A nanobody against a Paraburkholderia helix-turn-helix protein

The target was a helix-turn-helix protein from Paraburkholderia, possibly a single domain of it, with this sequence: MRDVNETIGARIRRLRKEKNMTLSSVGARIRMHTSYVGQVERNEHEPGLMMAAELSKLFGVSLDYIAGLTDREQNPYVKRSSA

The binder was a 125-residue nanobody that began as: QVQLQESGGGLVQPGGSLRLSCAASGLTNRIRAMGWFRQAPGKEREFVAMILSIFGLTDYADSVKGRFTISRDNGKNTVYLQMDSLKPEDTAVYYCAARTNMGAAGTRPSTFDSWGQGTQVTVSS

In silico complex, binder last:
Amino acid sequence: MRDVNETIGARIRRLRKEKNMTLSSVGARIRMHTSYVGQVERNEHEPGLMMAAELSKLFGVSLDYIAGLTDREQNPYVKRSSA
Amino acid sequence: QVQLQESGGGLVQPGGSLRLSCAASGLTNRIRAMGWFRQAPGKEREFVAMILSIFGLTDYADSVKGRFTISRDNGKNTVYLQMDSLKPEDTAVYYCAARTNMGAAGTRPSTFDSWGQGTQVTVSS
Repeated sequence: MRDVNETIGARIRRLRKEKNMTLSSVGARIRMHTSYVGQVERNEHEPGLMMAAELSKLFGVSLDYIAGLTDREQNPYVKRSSA
Repeated sequence: QVQLQESGGGLVQPGGSLRLSCAASGLTNRIRAMGWFRQAPGKEREFVAMILSIFGLTDYADSVKGRFTISRDNGKNTVYLQMDSLKPEDTAVYYCAARTNMGAAGTRPSTFDSWGQGTQVTVSS
């Protein structure tokens, strides 16, 4: 369930937990230290461009959503043809 | 604390252009995003455009896409709103806003914590 005022870090934590992933497994997939992923989830840092792009790919949401530009969660990965 | 000062408002005919500026001062290294909102008489303040400080990513309200362009100077403490193909419905007080809270997200006014005093834009035939 999304909070109306969900922070960038809270979005990332929620998406990680929806994928049933640990901080360390996210870190391994995006090539970042587990502690840094945790710091971003706690809003102690905001994700840089490369981290945001890797998280976008990992979670199947738009870069804009990860970056806090929009509230609209968009799935850039579509397995079936759209039309 | 961040202080914002708008300029560039005025009267213009439909189809015309204006360029708004917003200069930020104070703890500007804490600015994570800057943007523009507008408020017409009798209406609530609505989102117009924003730009993220780090990525330079931009977002626009649907009603202004293709007509307005947000940009920033090299120092990243001044943002501009280039307003082309202006329509009477663009008439409003335009407010500059900044986001300094780490992790804040979205386009609602509550996600911005610093505000300018506003500059009037009037588009009349």

The site consisted mainly of the target's loop segments V4 to T7, N43 to G48 and G68 to R72, together with helical residues including I8, L49, L63, D64 and A67. The nanobody met it with its three binding loops, CDR1, CDR2 and CDR3. Numbering is sequential along each chain and follows no antibody scheme. All structures and outcomes described here were predicted by computation, and none was measured in an experiment.

Each trial made one change to the parent sequence, meaning the best design up to that point, and was judged against it. A change was carried forward only where stated.

The first trial made the change M102Y in CDR3, where methionine lay against the target's N43, H45 and E46. In the presence of M102Y, predicted binding appeared greatly diminished. No reliable arrangement of the complex emerged. A rigid aromatic ring may have been unable to follow a surface that the flexible methionine fitted.

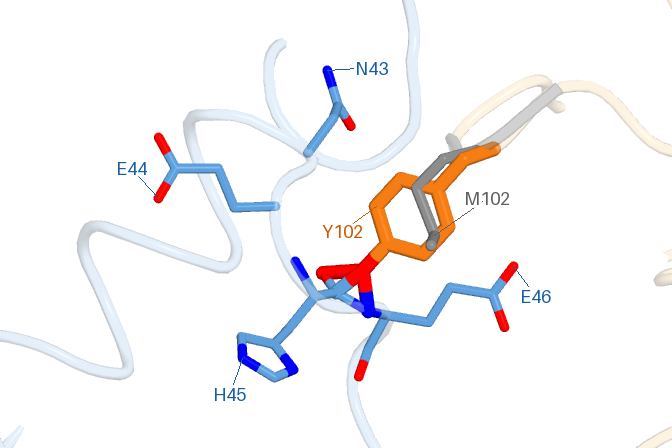
M102Y near target residues N43, E44, H45 and E46, with the old side chain in gray, the new one in orange and the target's residues in blue. In every panel, a dashed line is a polar contact in that particular model; the description keeps to bonds found in a majority of the models.

The neighboring binder residue, N101, only grazed the target's E46. Following N101D, the nanobody was predicted to bind more weakly. The aspartate remained marginal to the interface, while the binder's framework residue K65 came near the like-charged target R72. That repulsion, or the placing of an acid near E46, may have contributed.

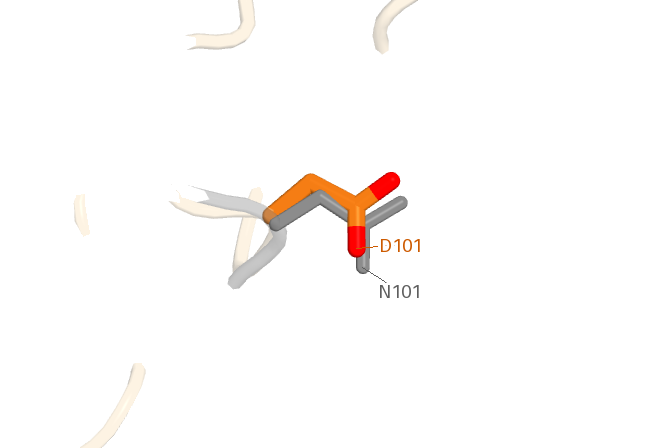
N101D in the binder, with no target residue close enough to be drawn.

In CDR1, R32 rested against the target's E46 and formed a salt bridge with it. The change R32S was expected to weaken binding. Serine scarcely reached the glutamate, which suggested that the length and positive charge of arginine were useful opposite this acidic spot.

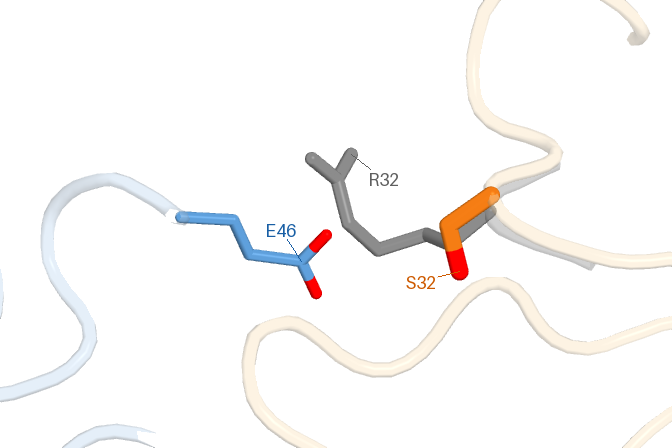
R32S beside target residue E46.

The change F55G removed a CDR2 side chain that had contacted the target's G48, L49, A52 and A67. In predicted binding, the variant outperformed the parent sequence. Glycine only brushed target L49, but the binder's I54 now settled against target G48 and L49. Removing the ring, or freeing the backbone, probably let the loop bring a better-fitting hydrophobic group to this patch. F55G was carried forward.

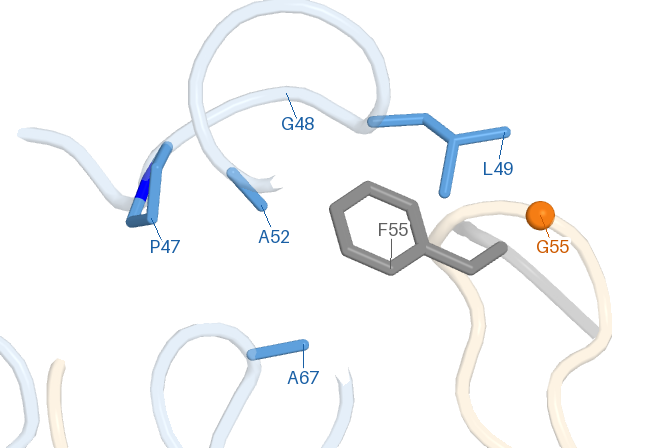
F55G with target residues P47, G48, L49, A52 and A67.

In the new parent sequence, L57 of CDR2 leaned on the target's L63. In the L57A variant, modelled recognition of the target was poorer. Alanine made only glancing contact with target D64 and L69. Although the binder's T107 gained a hydrogen bond to target D71, its L52, I54 and M102 lost their packing against target A67, G48 and N43, respectively. The leucine seemed to help seat the wider interface.

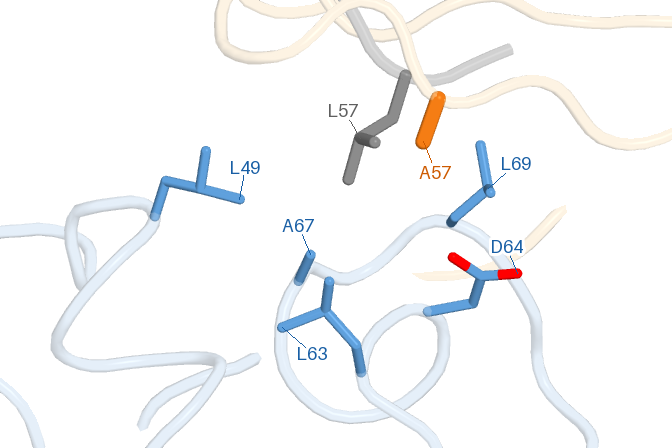
L57A among target residues L49, L63, D64, A67 and L69.

The next trial, G106I, concerned a CDR3 glycine whose backbone was hydrogen bonded to that of the target's G68. With isoleucine present, computed binding appeared sharply diminished, and the nanobody could not be placed with confidence. A bond between backbones demands close approach, which a branched side chain could plausibly have prevented.

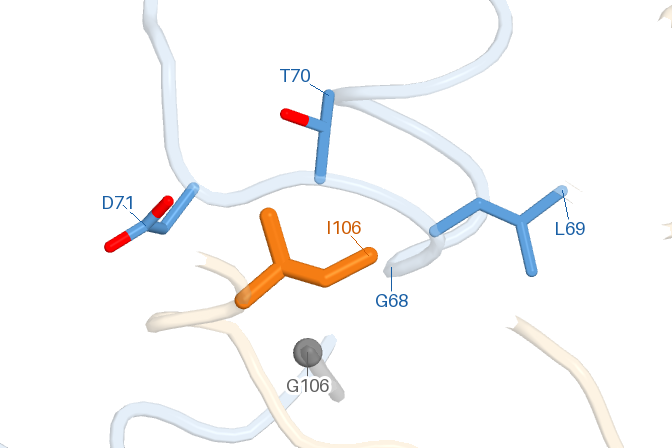
G106I beside target residues G68, L69, T70 and D71.

The backbone of target G68 also accepted a hydrogen bond from R99 in CDR3. Following R99W, the nanobody was predicted to bind far more weakly, and its position on the target was uncertain. Tryptophan can donate a hydrogen bond, but its stiff ring probably could not reproduce the reach and geometry of arginine.

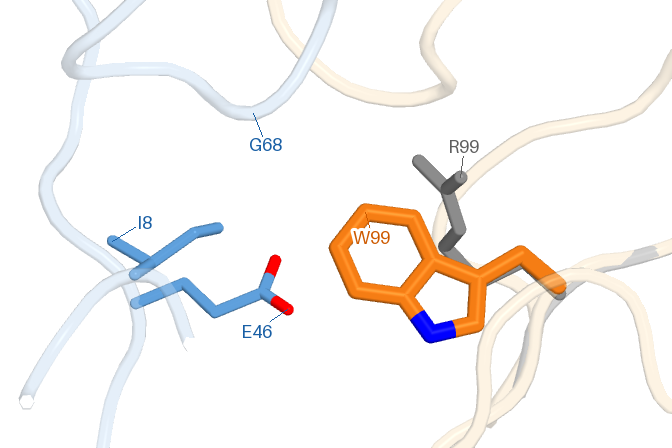
R99W laid onto the parent sequence's pose, with target residues I8, E46 and G68.

G103 in CDR3 used its backbone to form hydrogen bonds with the target's E46 and the backbone of target I8. The change G103Y was expected to weaken binding severely. It yielded no trustworthy complex, perhaps because the loop lay too close to these target segments to admit a side chain.

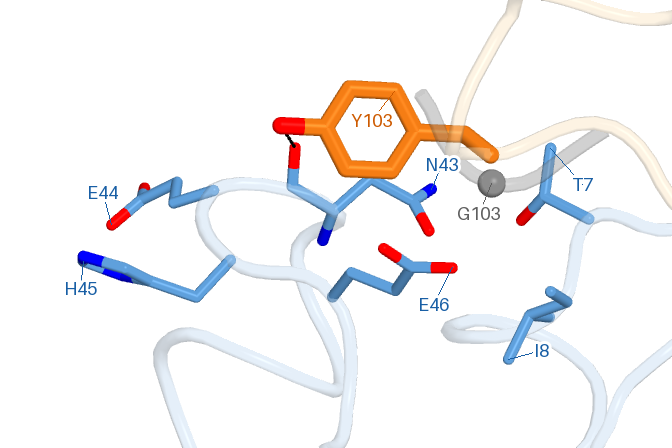
G103Y with target residues T7, I8 and N43 to E46.

The change A104R replaced a CDR3 alanine that lightly touched the target's I8 and E46. The variant's predicted binding roughly paralleled that of the parent sequence. Arginine skimmed the same residues, as well as target T7 and G68, without forming a salt bridge. The position apparently had room for a long side chain but offered it little to hold.

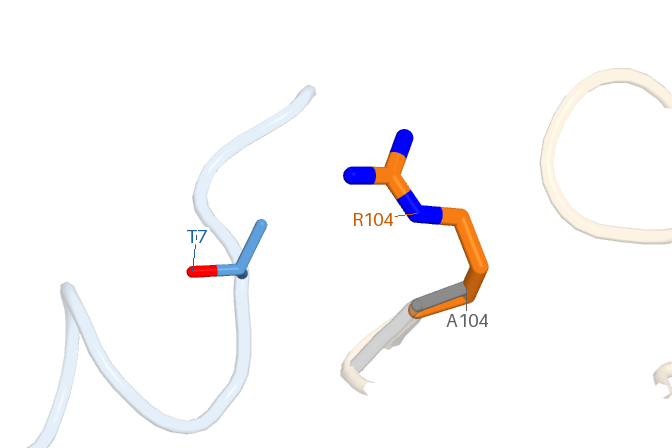
A104R beside target residue T7.

T58 in CDR2 lay at the fringe of the target's L69. In the T58V variant, computed recognition was essentially intact. Valine was just as peripheral, and new packing between the binder's L57 and target L49 brought no clear benefit. Since valine resembles threonine in shape, the result suggested that the hydroxyl group mattered little.

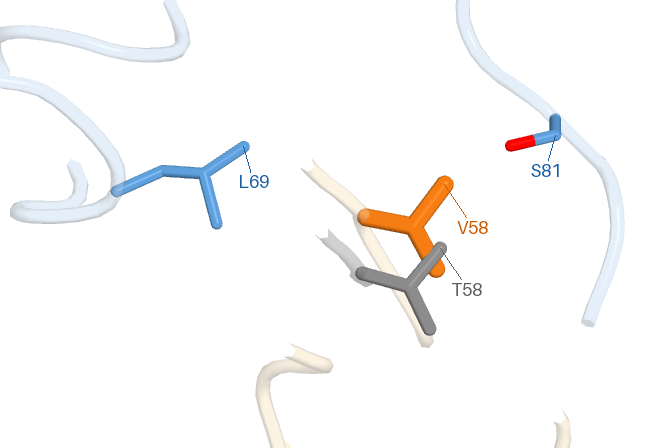
T58V with target residues L69 and S81.

The change M102N returned to the CDR3 methionine that spanned the target's N43, H45 and E46. In its presence, predicted binding appeared much diminished. Asparagine kept the contact with E46 but lost the rest. Taken with the tyrosine result, this pointed to a need for a long, pliable, nonpolar side chain.

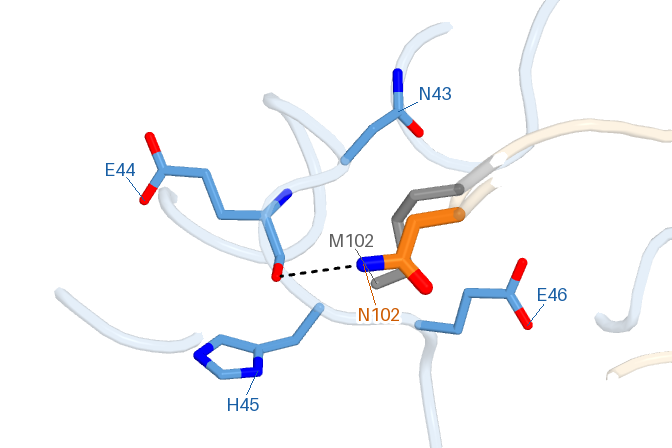
M102N near target residues N43, E44, H45 and E46.

Tyrosine was then tried at the binder's G106, the backbone partner of target G68. Following G106Y, the nanobody was modelled as binding far more weakly. No dependable binding geometry was found, and the likely cause, as with isoleucine, was bulk where the chains needed to meet.

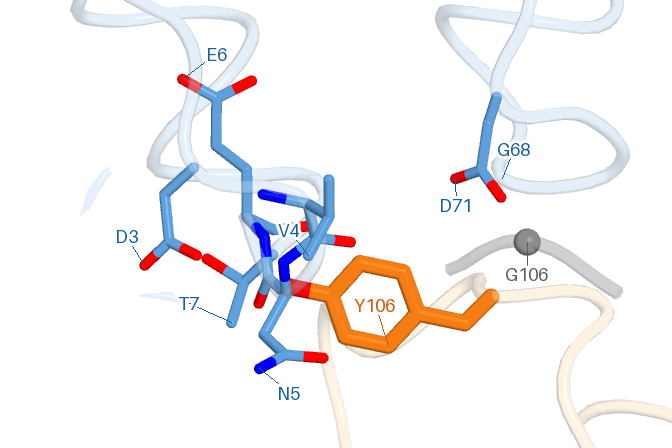
G106Y laid onto the parent sequence's pose, with target residues D3 to T7, G68 and D71.

The change R99S shortened the CDR3 side chain that hydrogen bonded to the backbone of target G68. It was expected to weaken binding greatly, and the structure of the complex was left in doubt. Serine is polar but was presumably too short to bridge the gap, so excess bulk could not be the only hazard at this position.

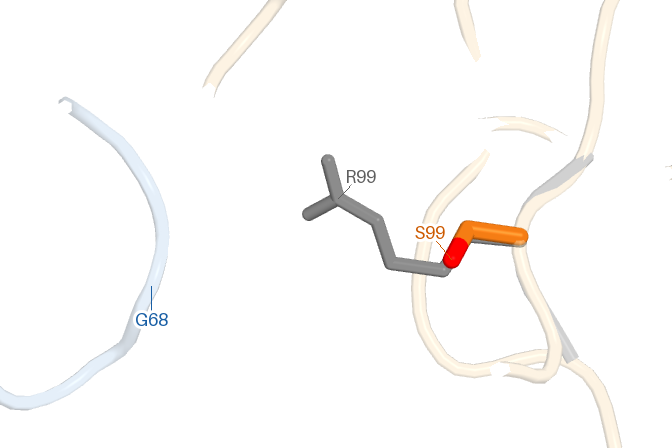
R99S laid onto the parent sequence's pose, with target residue G68.

The change G103S added a small side chain where the CDR3 backbone bonded to the target's I8 and E46. In predicted binding, the variant fell far short of the parent sequence, with no convincing placement on the target. That even serine was not tolerated implied either very little space or a backbone conformation that strongly favored glycine.

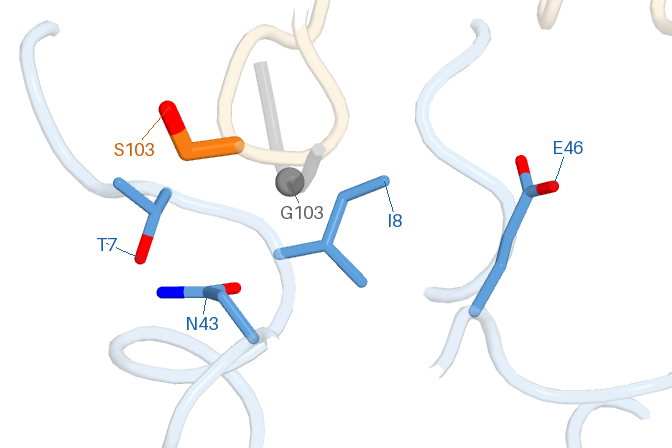
G103S with target residues T7, I8, N43 and E46.

M50 in CDR2 lay against the target's L69. In the M50I variant, predicted recognition was better. Isoleucine preserved that contact, and the binder's L57 now packed against L69 too. The shorter, branched side chain may have allowed a snugger hydrophobic cluster around the target leucine. M50I joined F55G in the parent sequence.

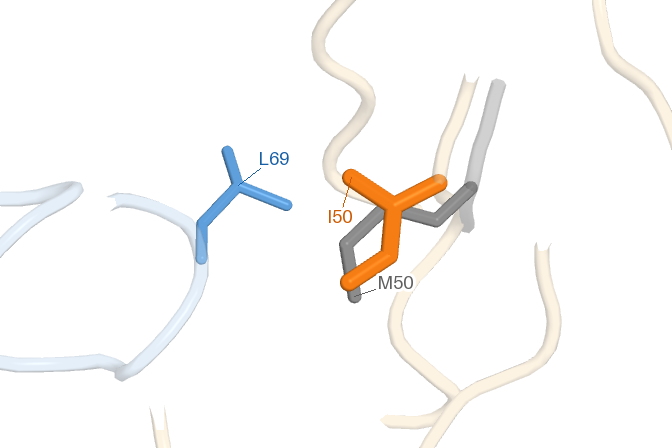
M50I beside target residue L69.

G106Y was tried again in this parent sequence, where the glycine still shared a backbone hydrogen bond with target G68. In the presence of G106Y, computed binding again appeared greatly diminished, and no credible complex formed in the model. The change in CDR2 had apparently done nothing to relax the constraint on CDR3.

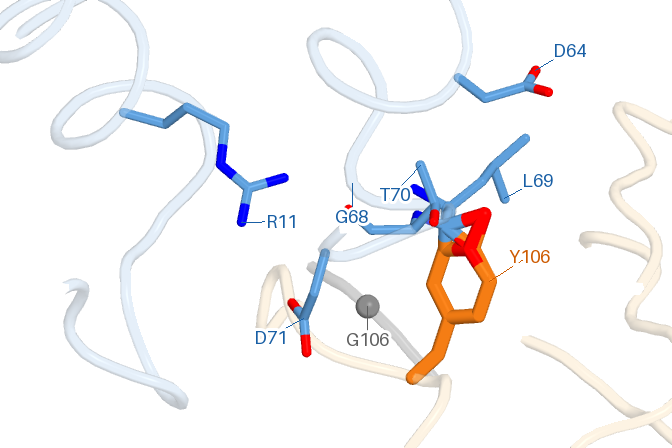
G106Y with target residues R11, D64 and G68 to D71.

The change R99L put an aliphatic side chain in place of the CDR3 arginine that bonded to target G68. Following R99L, the nanobody was predicted to bind much more weakly, and its orientation was unresolved. Leucine's side chain cannot donate a hydrogen bond. Together with tryptophan and serine, it suggested that the position needed a donor at the end of a long, flexible chain.

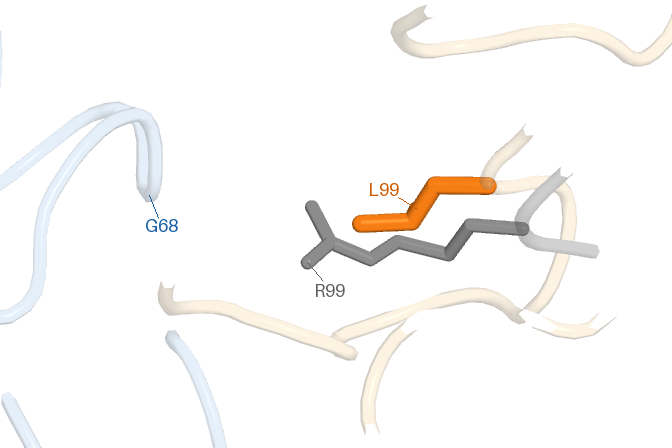
R99L beside target residue G68.

The change L57K introduced a charge at the CDR2 leucine that now rested on target L69. It was expected to weaken binding markedly. Lysine kept that contact and formed a salt bridge with target D64, while the binder's T107 gained a hydrogen bond to target D71. However, the binder's L52 and I54 lost their packing on target A67 and G48, as they had with L57A. The new polar bonds probably could not repay the disturbance of the nonpolar cluster.

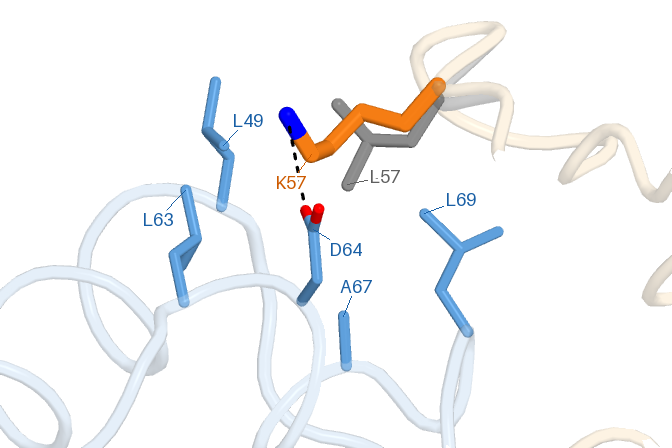
L57K among target residues L49, L63, D64, A67 and L69.

D59 in CDR2 touched the target's L69 and, in this parent sequence, formed a salt bridge with target R72. In the D59F variant, modelled recognition was poorer. The ring spread over target D64, L69 and T70, but the salt bridge was gone. The binder's L52 also lost its packing on target A67, and I54 its packing on target G48 and L49. The larger group seemed to gain local contact at the expense of charge pairing and the fit of the loop.

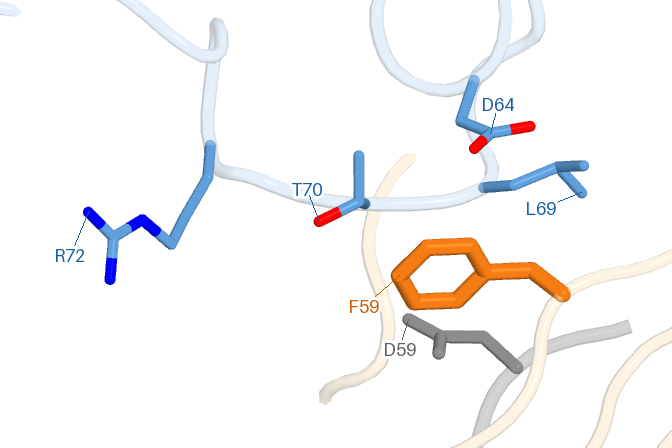
D59F with target residues D64, L69, T70 and R72.

The best design overall carried F55G and M50I. It was predicted to bind better than the starting nanobody, although confidence in its modelled interface was only moderate. Its sequence was: QVQLQESGGGLVQPGGSLRLSCAASGLTNRIRAMGWFRQAPGKEREFVAIILSIGGLTDYADSVKGRFTISRDNGKNTVYLQMDSLKPEDTAVYYCAARTNMGAAGTRPSTFDSWGQGTQVTVSS

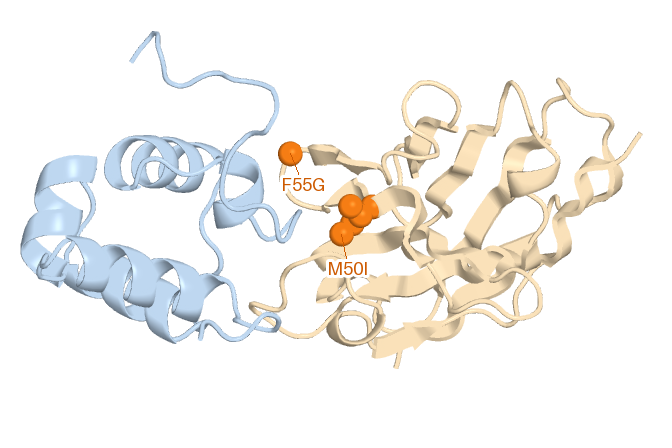
The whole final complex, with the target in pale blue, the binder in pale orange and the changes M50I and F55G marked by orange spheres.

For this target, the predictions favored a CDR3 that lay close against the backbone. That meant glycine at binder position 103 for the target's I8 and E46, glycine at 106 and arginine at 99 for target G68, and a flexible methionine at 102 across target N43, H45 and E46. Every replacement tried at these positions carried a large predicted cost. Near the target's E46, the predictions also preferred arginine at binder position 32 and no acid at 101. The peripheral binder positions 58 and 104 accepted the changes tried without benefit.

In CDR2, the predictions favored aliphatic side chains at 50, 52 and 57 around the target's L69, with isoleucine preferred to methionine at 50 and leucine to alanine or lysine at 57. They also favored glycine at 55, with I54 against target G48 and L49, and aspartate at 59 opposite target R72. The things to avoid were side chains at the CDR3 glycines, phenylalanine at binder position 55 or 59, and new contacts, even salt bridges, gained at the cost of the surrounding hydrophobic packing.